The target was a calponin-homology (CH) domain-containing protein from Bilateria.

Target sequence: MAGRASDCEDPNLQKYESSLYKFKDERDAIQKKTFTKWVNKHLIKANKRVDDLFVDLQDGHSLLSLLEVLSGETLPREKGRMRFHMLQNVQTALTFLRYRKVKLVNIRAEDIVDGNPKLTLGLIWTIILHFQVFAPDGAWVLVTTVVRSPSLESSRQCTVNYRSE

Starting nanobody, numbered sequentially like the target: QVQLVESGGGLVQAGGSLRLSCAASESIRGFFAMGWFRQAPGPEREFVATIIGIDGDTYYRNSVKGRFTISRDNAKNTVYLQMNNMKPEDTAVYYCAAETLEPGLGNEWIFYWGQGTQVTVSS

Structure prediction before any mutation:
């Protein structure tokens, strides 16, 4: 994450994590419910639905469909049912996100295929931040256009960690 | 660094009402959730209410359901707790909290806390 990220770990992050262990089961349920509802709100546009977020994203098909709905792009996918095909599908989704300048830290295709709850939720939250929070309407289109315009890039579109603004 | 500033605390008679505010130094749209915890004399903060950033869904501690209402104003980066029909057991320091997940690390809770505002409910 290049935007508001600092060069060192935020000390408040470490300090407060333990304060919620008492609520862990309730918070985990709320997170899973919230992200499942959000994913299905968009997947209905592709005539798809997930029931168990950690299982139903493993083969990458619903993840790819979600990204197609959110971006308007068409993404390739493998139809095979072996682990190799699942890894390829998830990797396609992760590569697409990186192409769109979404910073993915410590998330690998294996994590999603294996149904890792923390990393699956982290991926969904990262997608939510990118498509809904930081680019709620046309802003994503403008970012994509600027990245693909070399003259704009050379004149004022430095990396997001420049302090020109 | 996110800063949360609570206001609206004070003394109220049992049965009365009070409205707490929590202003954030950054856009509250970037948080997974914002909410309120409270601490009476004793070692633990207890959950009171939360509002989820992306859809506005609300969740409450059972003992405050029907009496307390959490709401937000995204334009003002502020979350409110309307406390009605207050009881002496609601006496506590109320803390605003903002919750997010660390991008790319999954289910790691990140909480920012305000400094607290005292609420006292007299008999």
């Amino acid at each position: 994450m290049a935007g508001r990220a600092s060069d060192c770990e935020d000390p408040n992050l470490q300090k407060y994590e333990s304060s919620l262990y008492k609520f862990k089961d309730e918070r985990d349920a709320i997170q899973k419910k919230t992200f499942t509802k959000w994913v299905n709100k968009h997947l209905i546009k592709a005539n798809k639905r997930v029931d168990d977020l950690f299982v139903d994203l493993q083969d990458g098909h619903s993840l790819l469909s979600l990204l197609e709905v959110l971006s308007g792009e068409t993404l390739p996918r493998e139809k095979g049912r072996m682990r190799f095909h699942m890894l390829q599908n998830v990797q396609t989704a992760l590569t697409f996100l990186r192409y769109r300048k979404v910073k993915l830290v410590n998330i690998r295709a294996e994590d999603i295929v294996d149904g890792n709850p923390k990393l699956t939720l982290g991926l969904i939250w990262t997608i939510i931040l990118h498509f809904q929070v930081f680019a709620p309407d046309g802003a994503w289109v403008l970012v994509t256009t600027v990245v693909r315009s070399p003259s704009l890039e050379s004149s004022r579109q430095c990396t997001v960690n420049y302090r020109s603004e | 660094q996110v800063q949360l500033v609570e206001s609206g605390g004070g003394l109220v008679q049992a049965g009365g009402s009070l409205r707490l505010s929590c202003a954030a130094s950054e856009s509250i749209r970037g948080f997974f959730a914002m909410g309120w915890f409270r601490q009476a004399p004793g070692p633990e903060r207890e959950f009171v209410a939360t509002i989820i950033g992306i859809d506005g869904d609300t969740y409450y501690r059972n003992s405050v359901k029907g009496r307390f209402t959490i709401s937000r104003d995204n334009a003002k980066n502020t979350v409110y707790l309307q406390m009605n029909n207050m009881k002496p057991e609601d006496t506590a320091v109320y803390y605003c909290a903002a919750e997010t997940l660390e991008p790319g690390l999954g289910n790691e809770w990140i909480f920012y806390w305000g400094q607290g505002t005292q609420v006292t409910v007299s008999s």

All structures and binding outcomes here were computed; none was measured.

The first design was F32G+L101I+E102S. In the binder, F32 of CDR1 had packed against target Q31, T34, F35 and W125. In CDR3, L101 had touched target F35 and made a backbone hydrogen bond to W125, while E102 had no stable partner. Predicted affinity fell sharply, and no reliable pose emerged. Losing the aromatic ring was a plausible cause, though untested alone. The start remained the parent sequence.

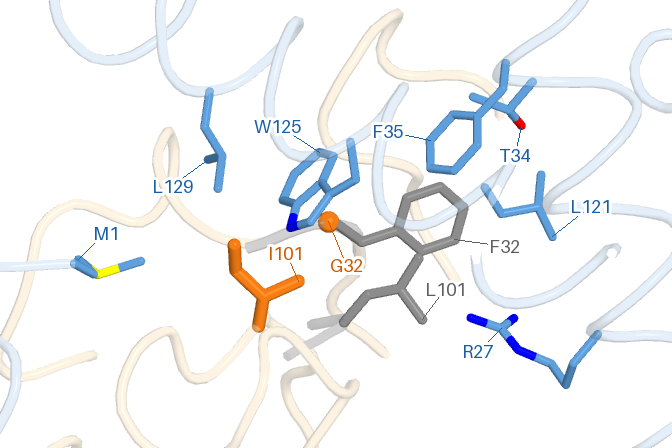
L101I and F32G on the earlier pose near target T34, F35 and W125, with old side chains gray, new ones orange and target residues blue. Throughout, dashed lines are the polar contacts of just the one model drawn; some don't hold up in repeat predictions, and the text doesn't count them.

G30R replaced a CDR1 glycine that grazed target W125, L129 and V133. It was predicted to be tolerated, leaving the parent sequence unchanged. Arginine added only a faint touch on target F134, suggesting a roomy edge position.

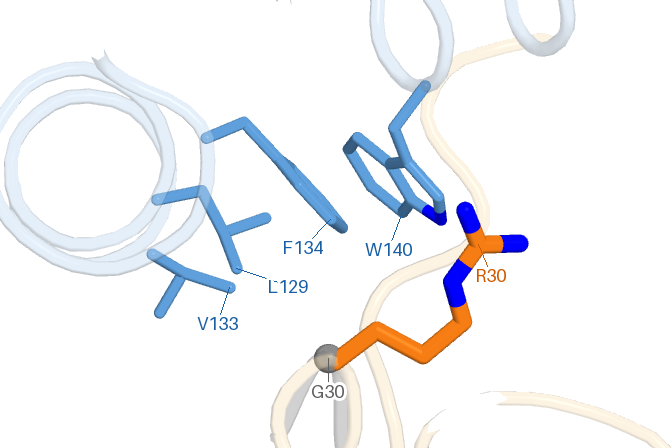
G30R with target L129, V133, F134 and W140.

E102F changed the unpartnered CDR3 glutamate alone. This was predicted to be advantageous and became the parent sequence. The ring packed on target V143 and V147, and in the shifted pose binder P103 and L105 reached target L129 and V147, respectively. A nonpolar ring probably suited these valines better than a charge.

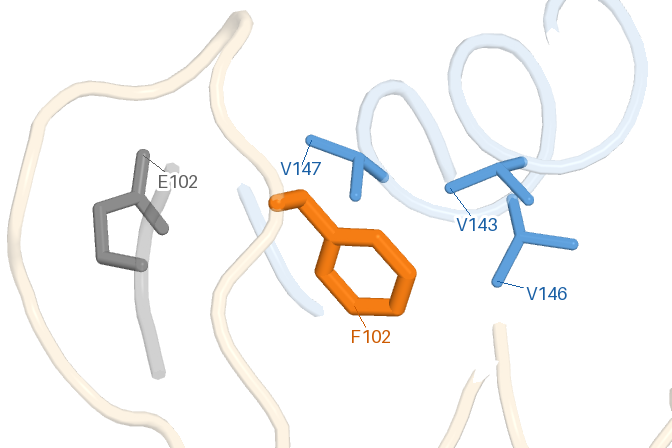
E102F with target V143, V146 and V147.

R29K+F32G+G106R altered binder R29, which brushed target V133, the well-packed F32, and G106 in CDR3, which brushed target V105. The design was expected to reduce affinity greatly and was dropped. The binder sat differently, with K29 unpartnered, G32 just reaching target I30 and R106 skimming Q157 and T159. Suspicion again fell on F32G, without proof.

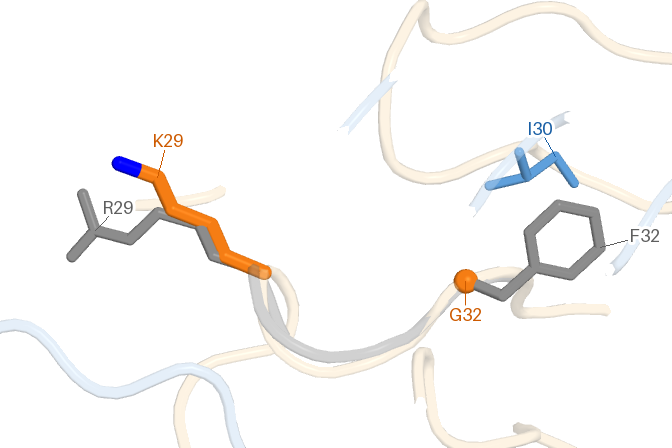
F32G and R29K with target I30.

I52T+I54T+W109F came next. In CDR2, I52 had rested on target I30, and I54 on T34, W38, W125 and I128; in CDR3, W109 had covered target Q31, F35 and W125. The combination was predicted to be severely damaging. T52 moved to target T34, T54 kept only I128, and F109 lay on R27. Smaller side chains probably covered the hydrophobic surface poorly, but blame could not be divided.

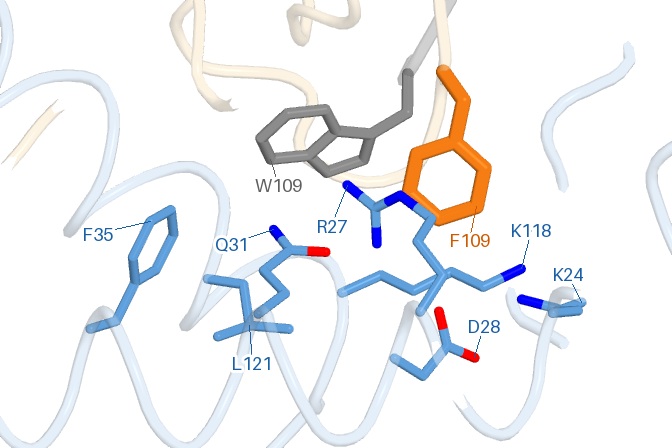
W109F with target R27, Q31 and F35.

R29F substituted the CDR1 arginine that lightly touched target V133. Predicted affinity fell steeply. Phenylalanine found no steady partner, and binder P103 and L105 lost their packing on target T126 and V147. The faint original contact did not explain so large an effect.

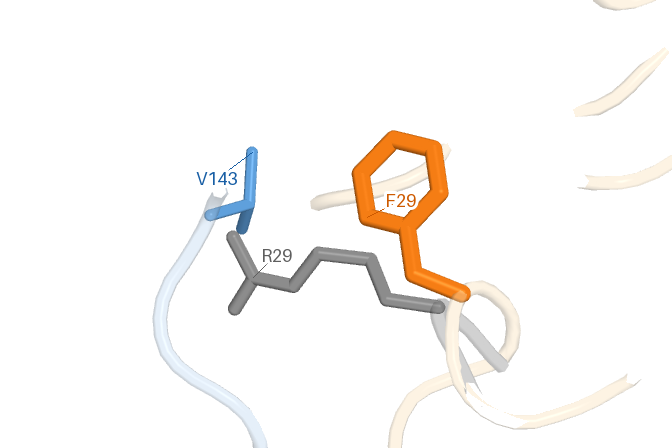
R29F with target V143.

Y59N replaced a CDR2 tyrosine lying against target I30. It was expected to reduce affinity. Asparagine scarcely reached I30, probably being too short and polar to cover it as the ring had.

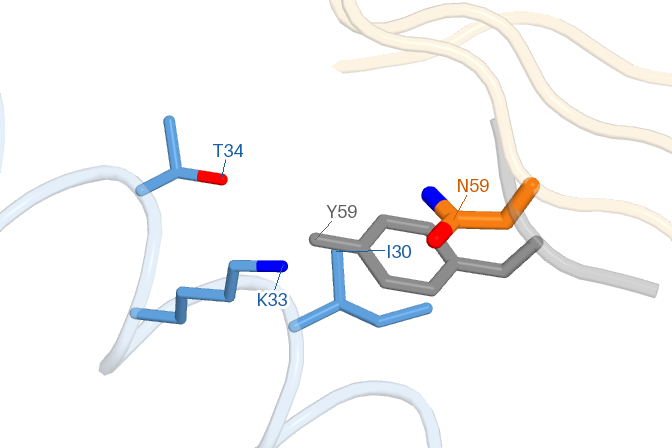
Y59N with target I30, K33 and T34.

L105R changed a CDR3 leucine packed on target V147 and L152. Predicted affinity held about level, and the substitution was not kept. Arginine made no lasting contact and binder F102 left target V147, so the leucine's packing appeared dispensable.

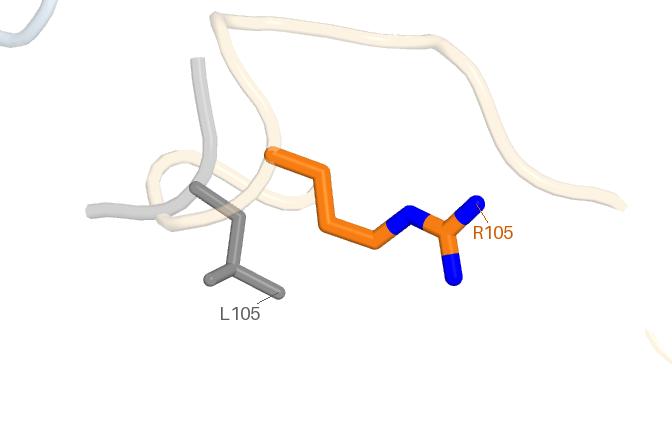
L105R, with no target residue near enough to draw.

F102T replaced the CDR3 ring resting on target V143 and V147. It was predicted to be damaging. Threonine engaged nothing steadily, and binder F37 also lost target F23. As with the original glutamate, a polar residue seemed to serve this parent sequence less well than phenylalanine.

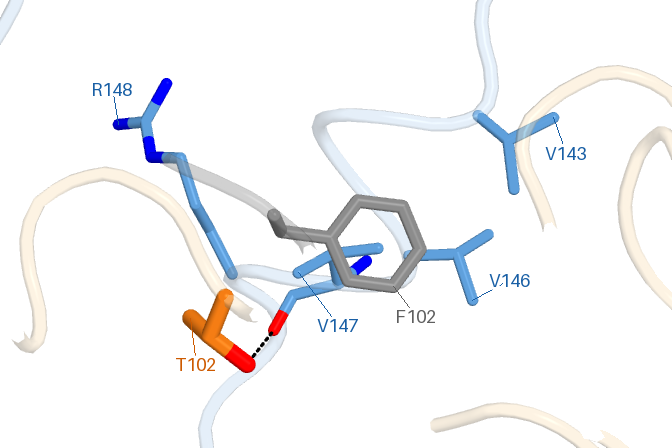
F102T with target V143, V146, V147 and R148.

L105V shortened the binder leucine that touched target V147 and L152. It was predicted to be tolerated, without displacing the parent sequence. The valine left both partners and only grazed the target's own V105, again suggesting an undemanding position.

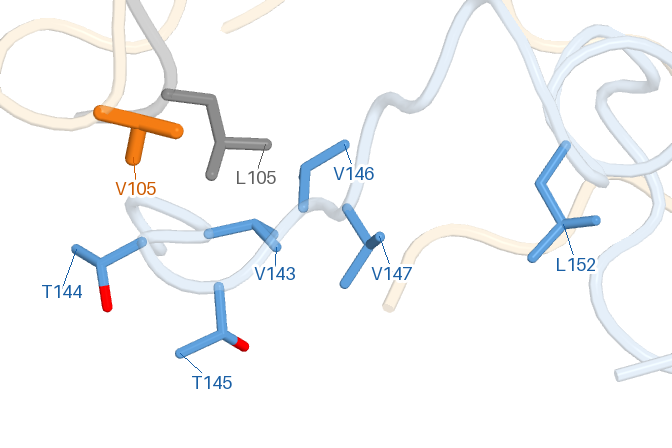
L105V with target V143, V147 and L152.

Y59E put an acid in place of the binder tyrosine on target I30. Predicted affinity fell heavily. Glutamate held no steady contact, and binder E44 and R45 lost contacts with target K22 and S19. A charge beside the nonpolar I30 apparently cost even more than asparagine had.

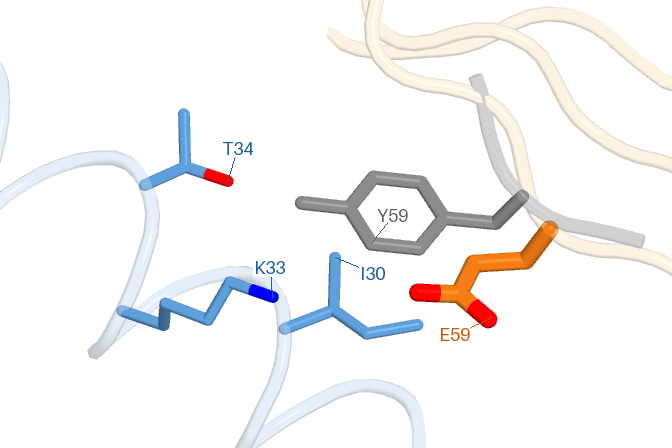
Y59E with target I30, K33 and T34.

P103V replaced a CDR3 proline packed on target T126, L129 and W140. The design was expected to reduce affinity. Valine merely skimmed target K103, V105 and T126, while binder F102 and L105 both left target V147. Proline's rigid ring may have held the loop in shape.

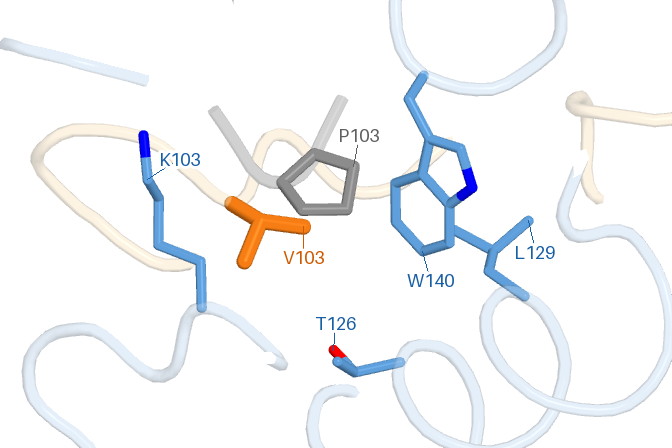
P103V with target K103, T126, L129 and W140.

I52R+F102I+Y112F changed binder I52 on target I30, F102 on target V143 and V147, and Y112 of CDR3, which brushed target S151. It was predicted to be highly damaging and gave no trustworthy pose. A bulky charge beside target I30 was one possible cause, but no substitution was isolated.

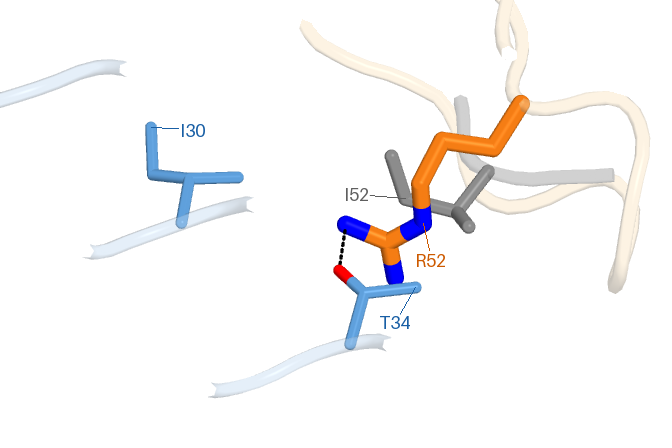
I52R with target I30 and T34.

W109Q exchanged the CDR3 tryptophan covering target Q31, F35 and W125. Predicted affinity fell. Glutamine made only glancing contact with target R27 and Q31, and binder E44 lost its salt bridge to target K22. It seemingly offered little in return for the ring's packing.

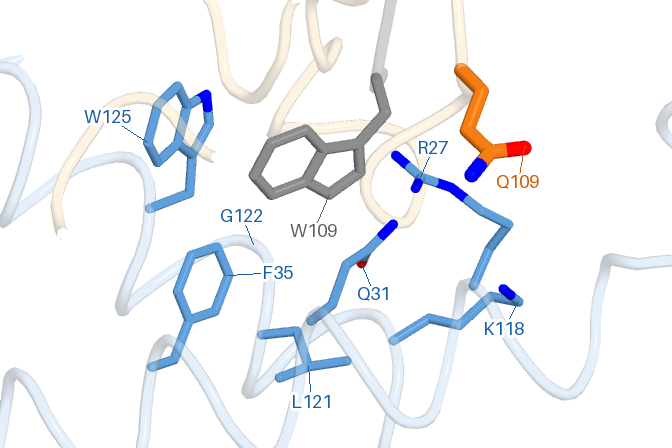
W109Q with target R27, Q31, F35 and W125.

G104E+L105R+W109R altered CDR3, where G104 had grazed target K103 and V105, L105 had packed on target V147 and L152, and W109 on target Q31, F35 and W125. The design was expected to enhance affinity and became the parent sequence, retaining E102F. E104 packed on target V105, and R105 stayed unpartnered. R109 lay along target R27, formed a salt bridge with D28 and hydrogen-bonded to Q31, pairing charges as glutamine could not. L105R alone had been neutral, which pointed toward the other substitutions without singling out either.

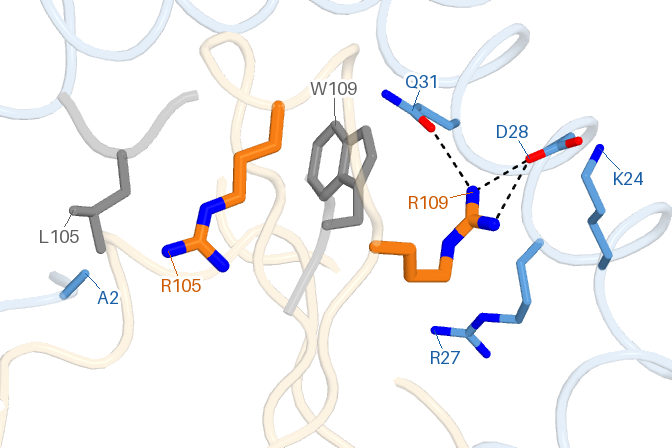
W109R and L105R with target K24, R27, D28 and Q31.

T100E replaced a CDR3 threonine that had lost its hydrogen bond to target W125 in the preceding design and now had no steady partner. Predicted affinity rose, and the substitution was kept. Glutamate was also unpartnered, while binder F111 moved from target L20 to R27. These contacts gave no clear explanation for the gain.

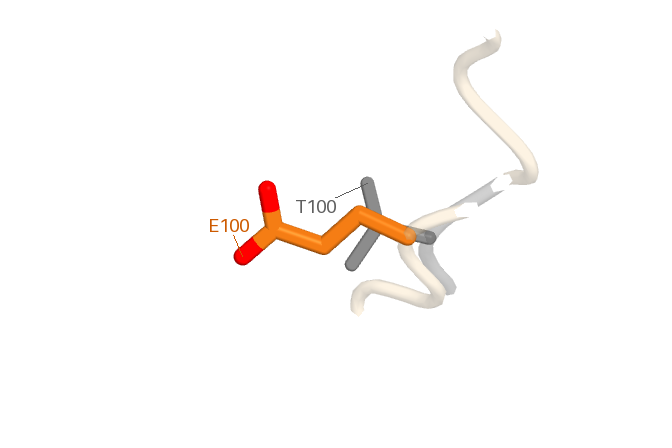
T100E, with no target residue within drawing range.

The best design overall carried T100E+E102F+G104E+L105R+W109R. Its predicted binding was far better than that of the start, with a confidently modelled interface.

Final sequence: QVQLVESGGGLVQAGGSLRLSCAASESIRGFFAMGWFRQAPGPEREFVATIIGIDGDTYYRNSVKGRFTISRDNAKNTVYLQMNNMKPEDTAVYYCAAEELFPERGNERIFYWGQGTQVTVSS

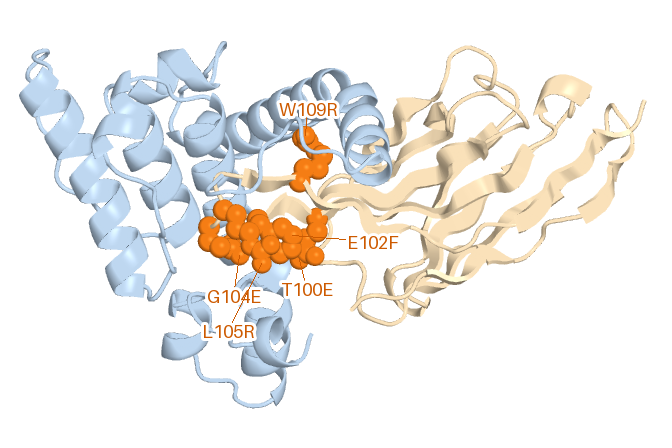
The final complex, with the target pale blue, the binder pale orange and the substituted side chains as orange spheres.

The predictions favored nonpolar cover for the target's helical surface. Binder F32 and I54 shared target T34 and W125, I52 and Y59 covered target I30, and L101 and P103 also lay against target W125. Phenylalanine was preferred to glutamate or threonine at binder position 102, although its valine contacts did not persist in the final model.

Around this core, the favored design matched charges: binder E44 with target K22, D57 with target K37, E99 with target R27, and R109 with target D28. Binder R29, finally hydrogen-bonded to the backbone of target V133, was worth keeping, as was E100 despite its lack of a partner. Binder positions 30 and 105 accepted the replacements tried.

The predictions argued against asparagine or glutamate at binder position 59, phenylalanine at 29, valine at 103 and glutamine at 109. With less certainty, since these changes came only in combinations, they also discouraged shrinking binder F32 or putting polar residues at 52 and 54.